# Minibinder mutations against choline-phosphate cytidylyltransferase

The target is choline-phosphate cytidylyltransferase from Agaricineae.

Target sequence: MEATLSDDDYDVVSNPGDLSLDASVGDLHARNLTVWEPQPCPASSNKIPAIKWTAAEIQEYVRKVAGERCTGVNKVFRIYVDGCFDTFTASHALQLRQAKLSFPEVQLFVGVFSDQTIRQHNYEPSISEEERYELVRHCRWVDEIIPDAPWKLDDDFLRKNLVDFVAIEEGASVNPTYDKIRVIGYDEVKRLGKAIPTRRIVGVQQPLGPRSNSPTPSTASPSTPRPPSPPEDFTNRLHLGCAL

Starting minibinder: PLYFNLKEDIEEFYNVLSFLVYTETFEKIEKIKEELIKKAKDPELLWAVIDDNYLYFYYKGEVIESIPLIQ

This is the structural model for those sequences.
Amino acid sequence: MEATLSDDDYDVVSNPGDLSLDASVGDLHARNLTVWEPQPCPASSNKIPAIKWTAAEIQEYVRKVAGERCTGVNKVFRIYVDGCFDTFTASHALQLRQAKLSFPEVQLFVGVFSDQTIRQHNYEPSISEEERYELVRHCRWVDEIIPDAPWKLDDDFLRKNLVDFVAIEEGASVNPTYDKIRVIGYDEVKRLGKAIPTRRIVGVQQPLGPRSNSPTPSTASPSTPRPPSPPEDFTNRLHLGCAL
Amino acid sequence: PLYFNLKEDIEEFYNVLSFLVYTETFEKIEKIKEELIKKAKDPELLWAVIDDNYLYFYYKGEVIESIPLIQ
């Protein structure tokens, strides 16, 4: 009876019945549709909460953290993510899903470090850069890859590629064990007002990074903590006005 | 405004803060937070509030620190 309600998070191609003929036609240039994906396996959804995050929830979090910089109706945002992707994991795919769903319309560009680049930063790749490029290219969220991505992000690279925002896993840009050149690049992205978050993913094996630059295991919270409502704890002892 | 109880929500506070400050400022804020928790008689009454371009630390409803964020 209530089973006719569609999944609210993913507007799959909206043709499950007697509906509009234009679902297969229409303007493929300006996709106002949500990105299609198959239904997740229930067992996976129970273990990995990020699988259930909706486009609306992801977009709301991006706006909360990045603020008004993320305004722009009817615009296709060019979003950039980079990484080693050695090897490509569920954690990587779920981060890229967040980046692709961070705005109603996104073109997702993914930079992949070359073997030479990651060796220069004391990491030995387990598979070749060509294999890593091919794996990332086949991820359904990825619209384009940029091979031999720069280790340090700067304004010139972002402008050359018309990047609107760089999606960075939360916490990564301030991790004291990260390579300092990467961190300088992250600070440049922040200075330009172009950093947006992807939330940390629990229930999956964390991706391996360059060993000498990223030895610290993520102390991943078992949850993505929701911001507390400013709550009875805050107000039970104080005037709410003091909370701003 | 975003509200974080420093006892219950420290990880979410750090995650959000990481996008609003440069790395050097983040390290300074971590140290300020550690000192506030160490000195507070009731650490559960410590709050971080992010509003506009500022981070405020509150203790028992009073602002005790304010730190500018990246605009």

All structures and binding outcomes here are computed predictions, and none comes from an assay.

## The binder's first helix and the loop after it

Trial 1 mutates the binder's glutamate 11 to aspartate and glutamate 27 to lysine. Glu11, in the first helix, forms a salt bridge with target Arg200, while Glu27, in the second, has no steady contact. Carrying these mutations, the binder is predicted to bind better than the starting design and becomes the running best. The pose shifts and neither new residue holds a contact, so the contacts do not explain the gain.

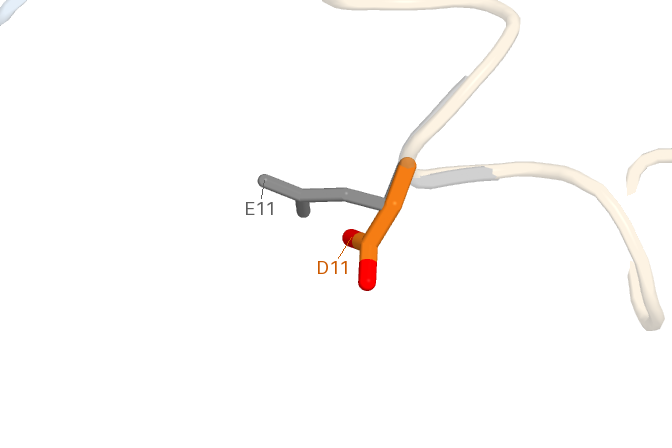
Glutamate 11 to aspartate, with the old binder laid onto the new pose, the old side chain gray and the new one orange; target residues, blue in close-ups, are too distant to draw. In every panel, a dashed line is a polar contact in that particular model; the discussion ignores those that don't recur across predictions.

Trial 2 changes valine 21 to leucine, aspartate 42 to serine and isoleucine 70 to tyrosine, all in binder loops. Val21 hydrogen-bonds through its backbone to target Lys190, Ile70 rests against that lysine, and Asp42 has no partner. With these mutations, predicted binding weakens sharply. Leu21 keeps the backbone bond, but Tyr70 loses its contact and binder Phe19 slips off target Ile168 and Glu170. The larger side chains may unseat the binder.

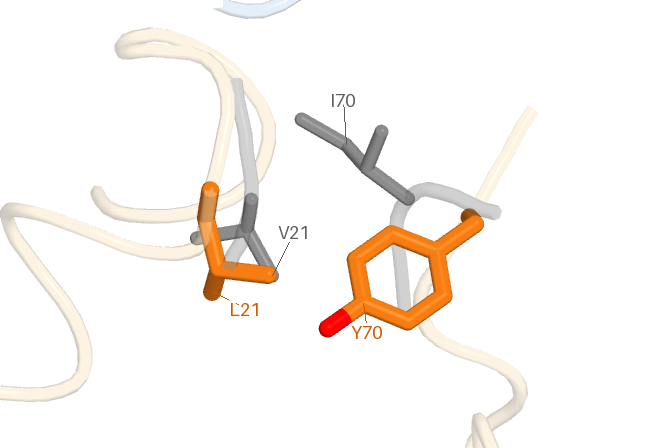
Valine 21 to leucine and isoleucine 70 to tyrosine, with the old binder laid onto the new pose and no target residue near enough to draw.

Trial 3 takes serine 18 to leucine, tyrosine 22 to phenylalanine and phenylalanine 26 to tyrosine. Binder Ser18 makes backbone hydrogen bonds to target Ser173 and Lys190 and, like Phe26, touches target Val174. Tyr22 lies against target Asp187 and Arg191. The prediction flags a possible large loss of affinity. The binder cannot be placed with confidence, perhaps because leucine does not fit where serine sits so close to the target.

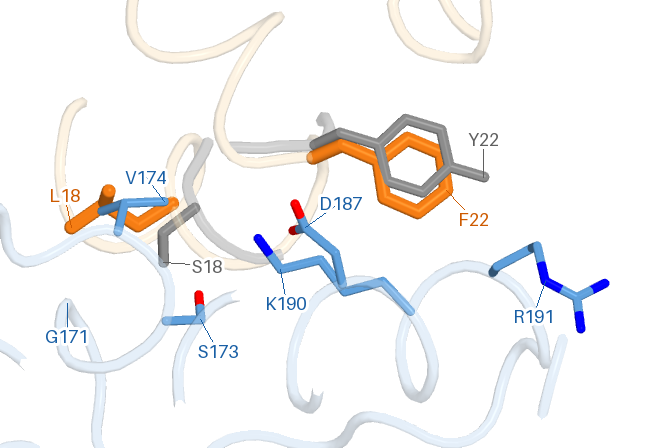
Serine 18 to leucine and tyrosine 22 to phenylalanine, laid onto the earlier pose beside target Ser173, Val174, Asp187 and Arg191.

Trial 4 mutates valine 16 to isoleucine, phenylalanine 19 to tyrosine and valine 21 to alanine. Binder Val16 only grazes target Tyr61 and Val65, and Val21 bonds to target Lys190. Phe19 sits in a largely hydrophobic patch of target Val65, Ile168, Glu170, Ala195, Ile196 and Pro197. Once the binder acquires these mutations, the complex is expected to be more stable, and all three carry forward.

Ile16, longer by a carbon, packs against target Tyr61, Lys64 and Val65, and Ala21 keeps the backbone bond. Tyr19 stays in the patch and hydrogen-bonds to the backbone of target Ile168 and Glu170. Binder Glu12 also gains a salt bridge to target Lys64, and binder Asn15 a hydrogen bond to target Tyr61. Fuller packing and an anchored hydroxyl probably help, though no mutation is tested alone.

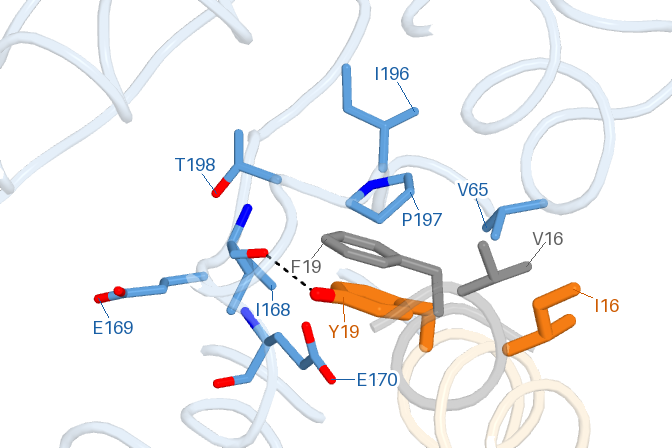
Phenylalanine 19 to tyrosine and valine 16 to isoleucine, with target Val65, Ile168, Glu170, Ile196 and Pro197.

## Around target Val174 and Asp187

Trial 5 changes aspartate 11 to glutamate and phenylalanine 26 to leucine. Binder Asp11 has no steady contact, while Phe26, in the second helix, covers target Val174. Predicted affinity is greatly diminished versus the running best. No reliable pose emerges, and one possibility is that leucine cannot replace a broad ring against Val174.

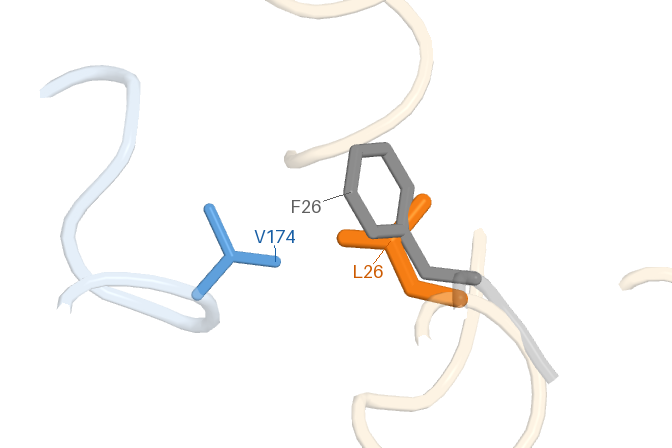
Phenylalanine 26 to leucine, with target Val174.

Trial 6 takes asparagine 15 to glutamate, serine 18 to phenylalanine and threonine 23 to valine. Binder Asn15 bonds to target Tyr61 and touches Glu170, and Ser18 adjoins target Ser173, Val174 and Lys190. Thr23 hydrogen-bonds to target Ser173 and Asp187 and touches Val174 and Val183. If we introduce these mutations, we expect much looser binding. The pose is uncertain. Plausible causes are an acid beside target Glu170, crowding at binder position 18 and loss of the threonine hydroxyl.

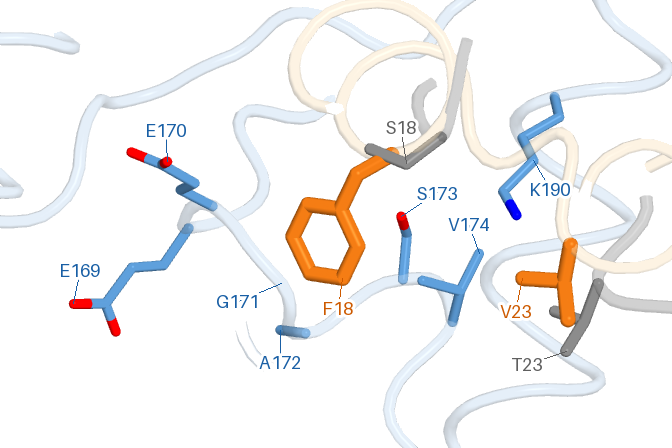
Threonine 23 to valine and serine 18 to phenylalanine, laid onto the earlier pose near target Glu170, Ser173, Val174 and Lys190.

Trial 7 mutates aspartate 11 to glutamate and tyrosine 22 to leucine. Binder Asp11 has no partner, and Tyr22, in the loop between the helices, leans on target Asp187 and Arg191. Carrying both, the binder is predicted to bind better than the running best and replaces it. Leu22 keeps the same partners, and Glu11 finds none. Binder Tyr3 reaches target Pro231, while Asn15 loses its bond to target Tyr61. Position 22 apparently needs no ring, and the tolerance of Glu11 points to Leu26 as the likelier problem in trial 5.

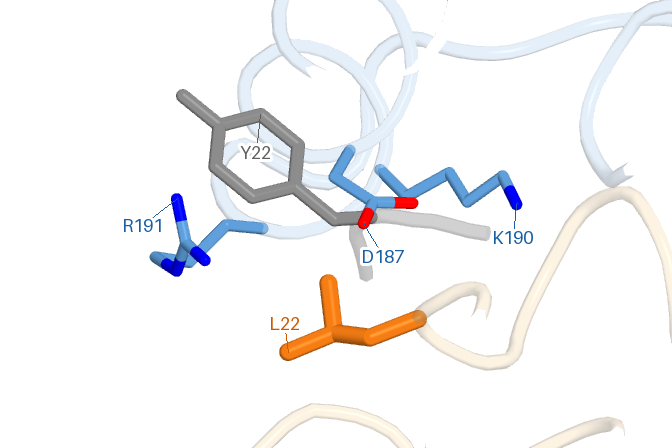
Tyrosine 22 to leucine, with target Asp187, Lys190 and Arg191.

## Target Lys64, Val65 and the adjoining strands

Trial 8 changes leucine 2 to methionine and lysine 27 to valine. Leu2, in the binder's first strand, touches target Lys64, and Lys27 now rests on target Pro176. With these mutations, modelled binding weakens. Met2 still meets Lys64, but Val27 has no steady contact and binder Tyr3 leaves target Pro231. Valine's short reach and poor fit to helices may contribute.

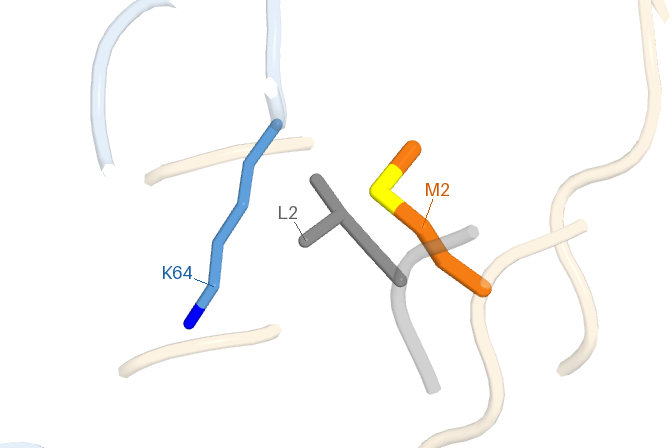
Leucine 2 to methionine, with target Lys64.

Trial 9 takes tyrosine 19 to phenylalanine and alanine 21 to valine. Binder Tyr19 fills the hydrophobic patch and bonds to the backbone of target Ile168 and Glu170, and Ala21 bonds to target Lys190. The pair is flagged for a possible large drop in computed affinity. Val21 keeps its bond, but Phe19 packs without hydrogen bonding, and binder Ile16 loses target Tyr61. The missing hydroxyl is a likely cause, although bulk at position 21 could also matter.

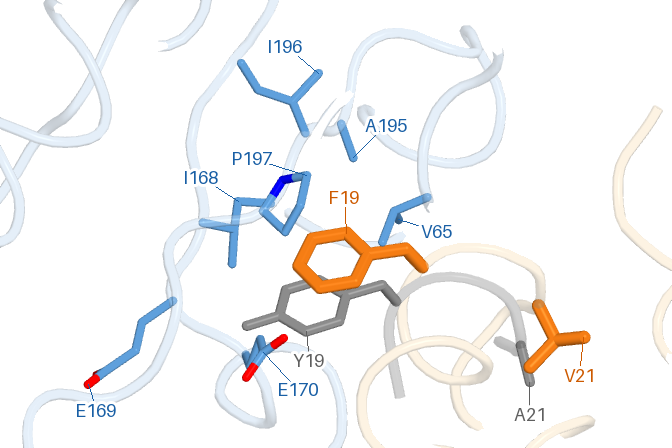
Tyrosine 19 to phenylalanine and alanine 21 to valine, with target Val65, Ile168, Glu170 and Pro197.

Trial 10 mutates tyrosine 19 to phenylalanine, phenylalanine 26 to lysine and leucine 45 to tyrosine. Binder Tyr19 is bonded into the patch, Phe26 meets target Val174, and the loop residue Leu45 touches target Leu240. Assuming the binder acquires these, the modelled complex is far less stable. Lys26 still touches Val174 and Tyr45 moves to target Leu238, but Phe19 loses target Ile168 and Glu170. Binder Ile16 and Thr23 also shed contacts, suggesting that the helices sit less well without the hydroxyl at 19 or the ring at 26.

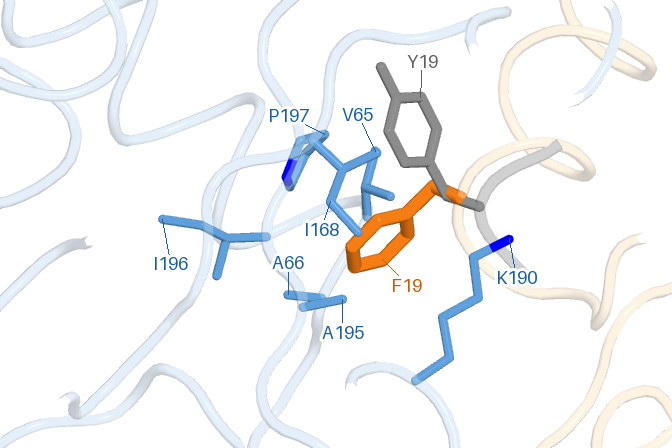
Tyrosine 19 to phenylalanine, with target Val65, Ala66, Ile168, Ala195, Ile196 and Pro197.

## The target surface from Lys180 to Arg191

Trial 11 changes threonine 23 to glutamate, phenylalanine 26 to tryptophan and lysine 33 to alanine, all in the binder's second helix. Thr23 bonds to target Ser173 and Asp187, Phe26 covers target Val174, and Lys33 has no partner. Predicted affinity is improved over the running best, and all three are kept.

Glu23 trades the side-chain hydrogen bonds for a salt bridge to target Lys180, while still touching Val183 and bonding through its backbone to Asp187. Trp26 offers Val174 a larger ring. These features may outweigh the like charges now close together: binder Glu23 with target Asp187, and binder Lys27 with target Lys180.

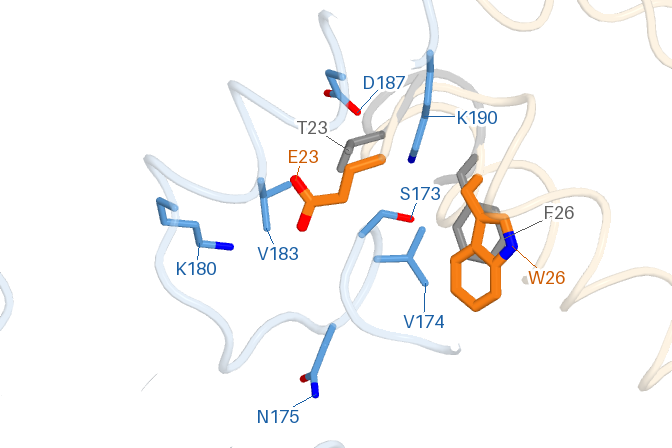
Threonine 23 to glutamate and phenylalanine 26 to tryptophan, with target Val174, Lys180, Val183 and Asp187.

Trial 12 takes glutamate 11 to leucine and leucine 22 to arginine. Binder Glu11 has no steady contact, and Leu22 lies against target Asp187 and Arg191. If we introduce the pair, the prediction is much looser binding. There is no dependable pose to inspect, but repulsion between binder Arg22 and target Arg191 is a reasonable guess.

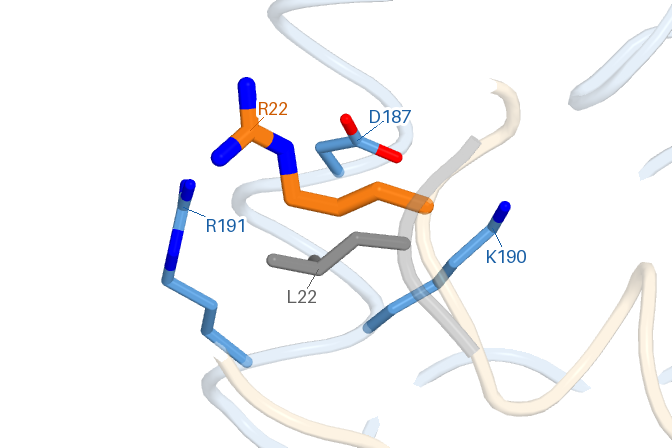
Leucine 22 to arginine, laid onto the earlier pose beside target Asp187, Lys190 and Arg191.

## The turn between the binder's helices and its surroundings

Trial 13 mutates proline 1 to glutamate, leucine 20 to phenylalanine and tyrosine 58 to glutamate. Leu20, at the end of the binder's first helix, just brushes target Val65, and the other two have no steady contact. Carrying these, the binder is predicted to bind like the running best, which stays in place. Phe20 settles against Val65 and binder Ile70 gains target Lys190, but Tyr19 loses target Ala195. These changes may cancel out.

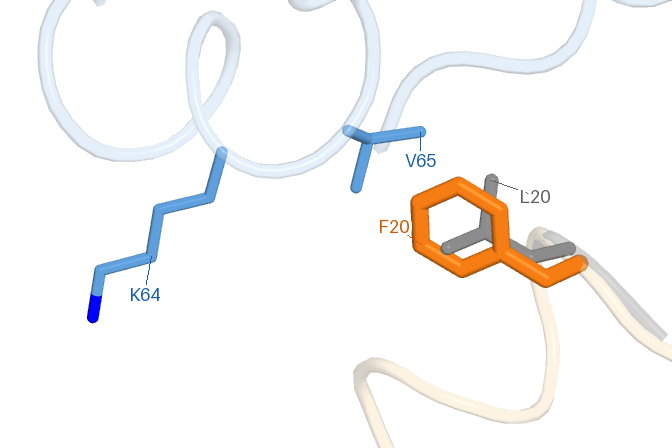
Leucine 20 to phenylalanine, with target Lys64 and Val65.

Trial 14 changes tyrosine 3 to tryptophan and alanine 21 to glycine. Binder Tyr3, in the first strand, currently has no partner, and Ala21 makes its backbone bond to target Lys190. With these mutations, predicted binding weakens greatly. The binder's placement is uncertain. Glycine may loosen the loop that presents this bond, or tryptophan may disturb the strand.

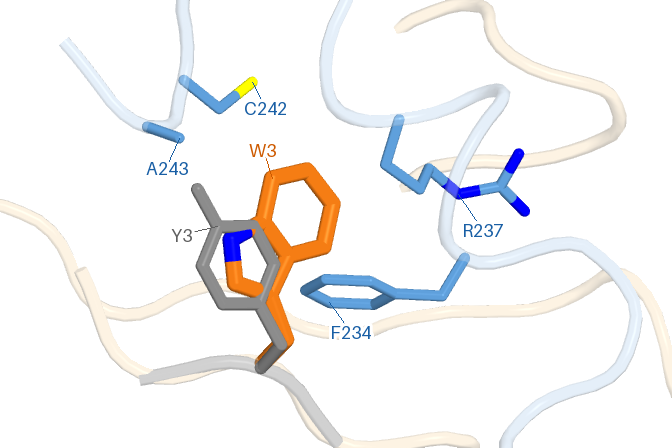
Tyrosine 3 to tryptophan, laid onto the earlier pose near target Phe234, Arg237, Cys242 and Ala243.

Trial 15 takes serine 18 to tryptophan, glutamate 23 to serine and leucine 45 to asparagine. Binder Ser18 adjoins target Ser173, Val174 and Lys190, Glu23 pairs with target Lys180, and Leu45 now has no contact. The prediction flags a possible steep loss of affinity. Trp18 keeps the Lys190 bond but leaves Ser173 and Val174 for target Glu170 and Arg226. Ser23 bonds to target Asp187 but lacks the salt bridge. Tryptophan seems too big for serine's place, and the lost bridge may add to the cost.

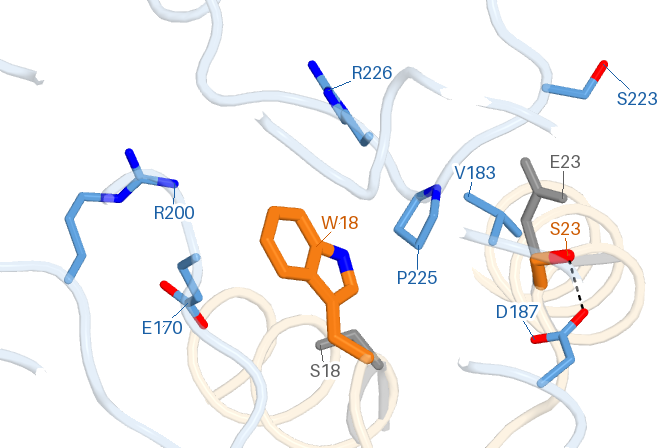
Glutamate 23 to serine and serine 18 to tryptophan, with the old binder laid onto the new pose near target Glu170, Val183, Asp187 and Arg226.

Trial 16 mutates tyrosine 19 to tryptophan, glutamate 23 to arginine and leucine 45 to tyrosine. Binder Tyr19 bonds to target Ile168 and Glu170, Glu23 pairs with target Lys180, and Leu45 has no partner. If the binder acquires these, the complex is expected to be about as stable as before, and they are not kept. Trp19 retains a hydrogen bond to the Ile168 backbone and reaches target Tyr61. Arg23 lies along target Val174 and Val183 and keeps the backbone bond to Asp187. Another hydrogen-bonding ring can apparently serve at 19, and the salt bridge looks dispensable in this combination.

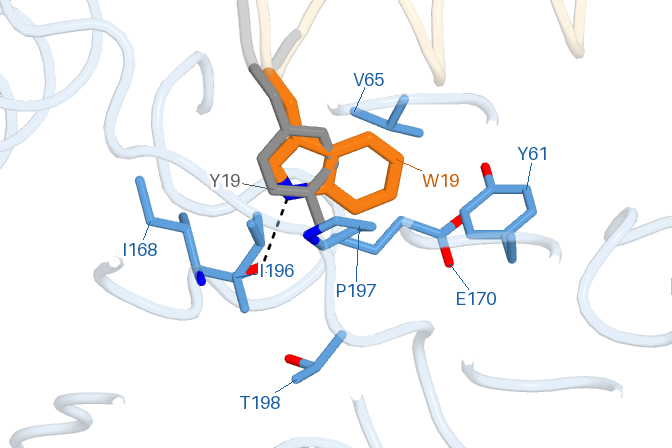
Tyrosine 19 to tryptophan, with target Tyr61, Val65, Ile168, Glu170 and Pro197.

Trial 17 changes serine 18 to isoleucine and leucine 22 to methionine. Binder Ser18 sits against target Ser173, Val174 and Lys190, and Leu22 against target Asp187 and Arg191. Computed affinity is much diminished versus the running best. No pose can be trusted. Every larger residue tried at 18 accompanies a large loss, which suggests a tight space, though each comes with other mutations.

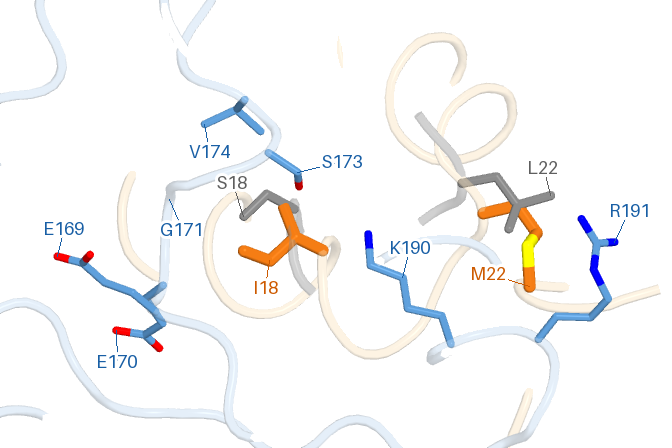
Serine 18 to isoleucine and leucine 22 to methionine, with target Ser173, Val174, Lys190 and Arg191.

Trial 18 takes tyrosine 19 to phenylalanine and glutamate 23 to threonine. Binder Tyr19 bonds to the backbone of target Ile168 and Glu170, and Glu23 bridges to target Lys180. If we introduce both, we expect far looser binding. Phe19 stays in the patch without hydrogen bonds, and Thr23 exchanges the bridge for a side-chain bond to target Asp187. Since threonine serves in earlier running bests and every return to Phe19 fares poorly, the missing hydroxyl is the stronger suspect.

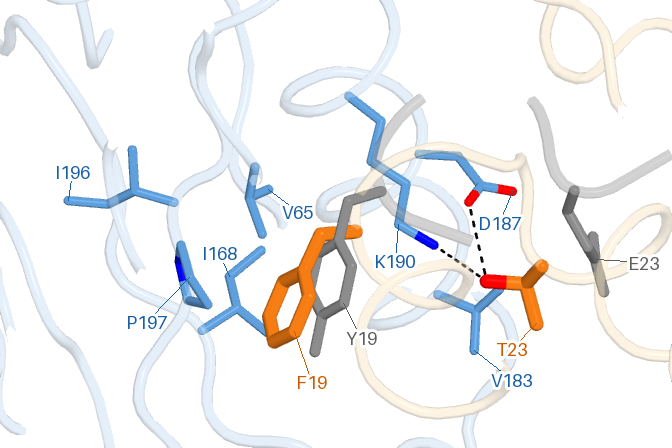
Tyrosine 19 to phenylalanine and glutamate 23 to threonine, with target Val65, Ile168, Val183 and Asp187.

## The whole interface

The overall best is the design from trial 11, which has a confidently modelled interface and is predicted to bind far better than the start. It carries Lys27 from trial 1, Ile16, Tyr19 and Ala21 from trial 4, Leu22 from trial 7, and Glu23, Trp26 and Ala33 from trial 11. Position 11 is back to glutamate.

Final sequence: PLYFNLKEDIEEFYNILSYLALEETWKKIEKIAEELIKKAKDPELLWAVIDDNYLYFYYKGEVIESIPLIQ

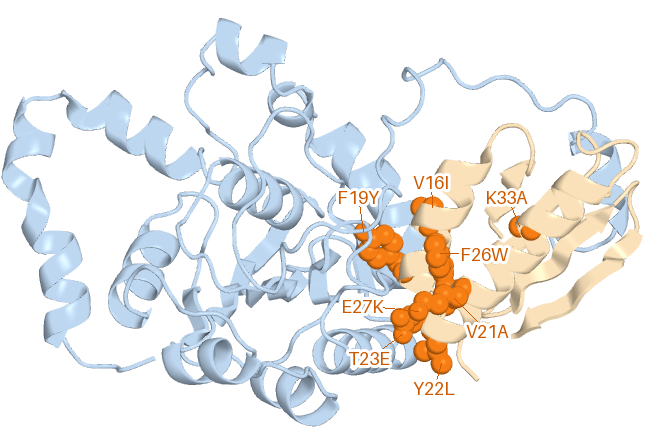
The final complex, with the target pale blue, the binder pale orange and side chains that differ from the start as orange spheres.

The predictions favor an interface carried by binder positions 16 to 26, although every trial combines mutations and individual preferences are inferred. The clearest are a small serine at 18, beside target Ser173 and Val174, and a ring at 19 that both packs against target Val65 and Pro197 and donates a hydrogen bond to the Ile168 backbone. Tyrosine does this, and tryptophan appears tolerated.

Around these, the predictions favor isoleucine at 16 against target Tyr61, Lys64 and Val65, alanine at 21 with its backbone bonded to target Lys190, leucine at 22 against target Asp187 and Arg191, and tryptophan or phenylalanine at 26 over target Val174. Position 23 accepts glutamate or arginine, both of which touch target Val183 and preserve the backbone bond to Asp187.

They disfavor bulk at 18, phenylalanine at 19, glycine or larger branched residues at 21, arginine at 22, and leucine or lysine at 26.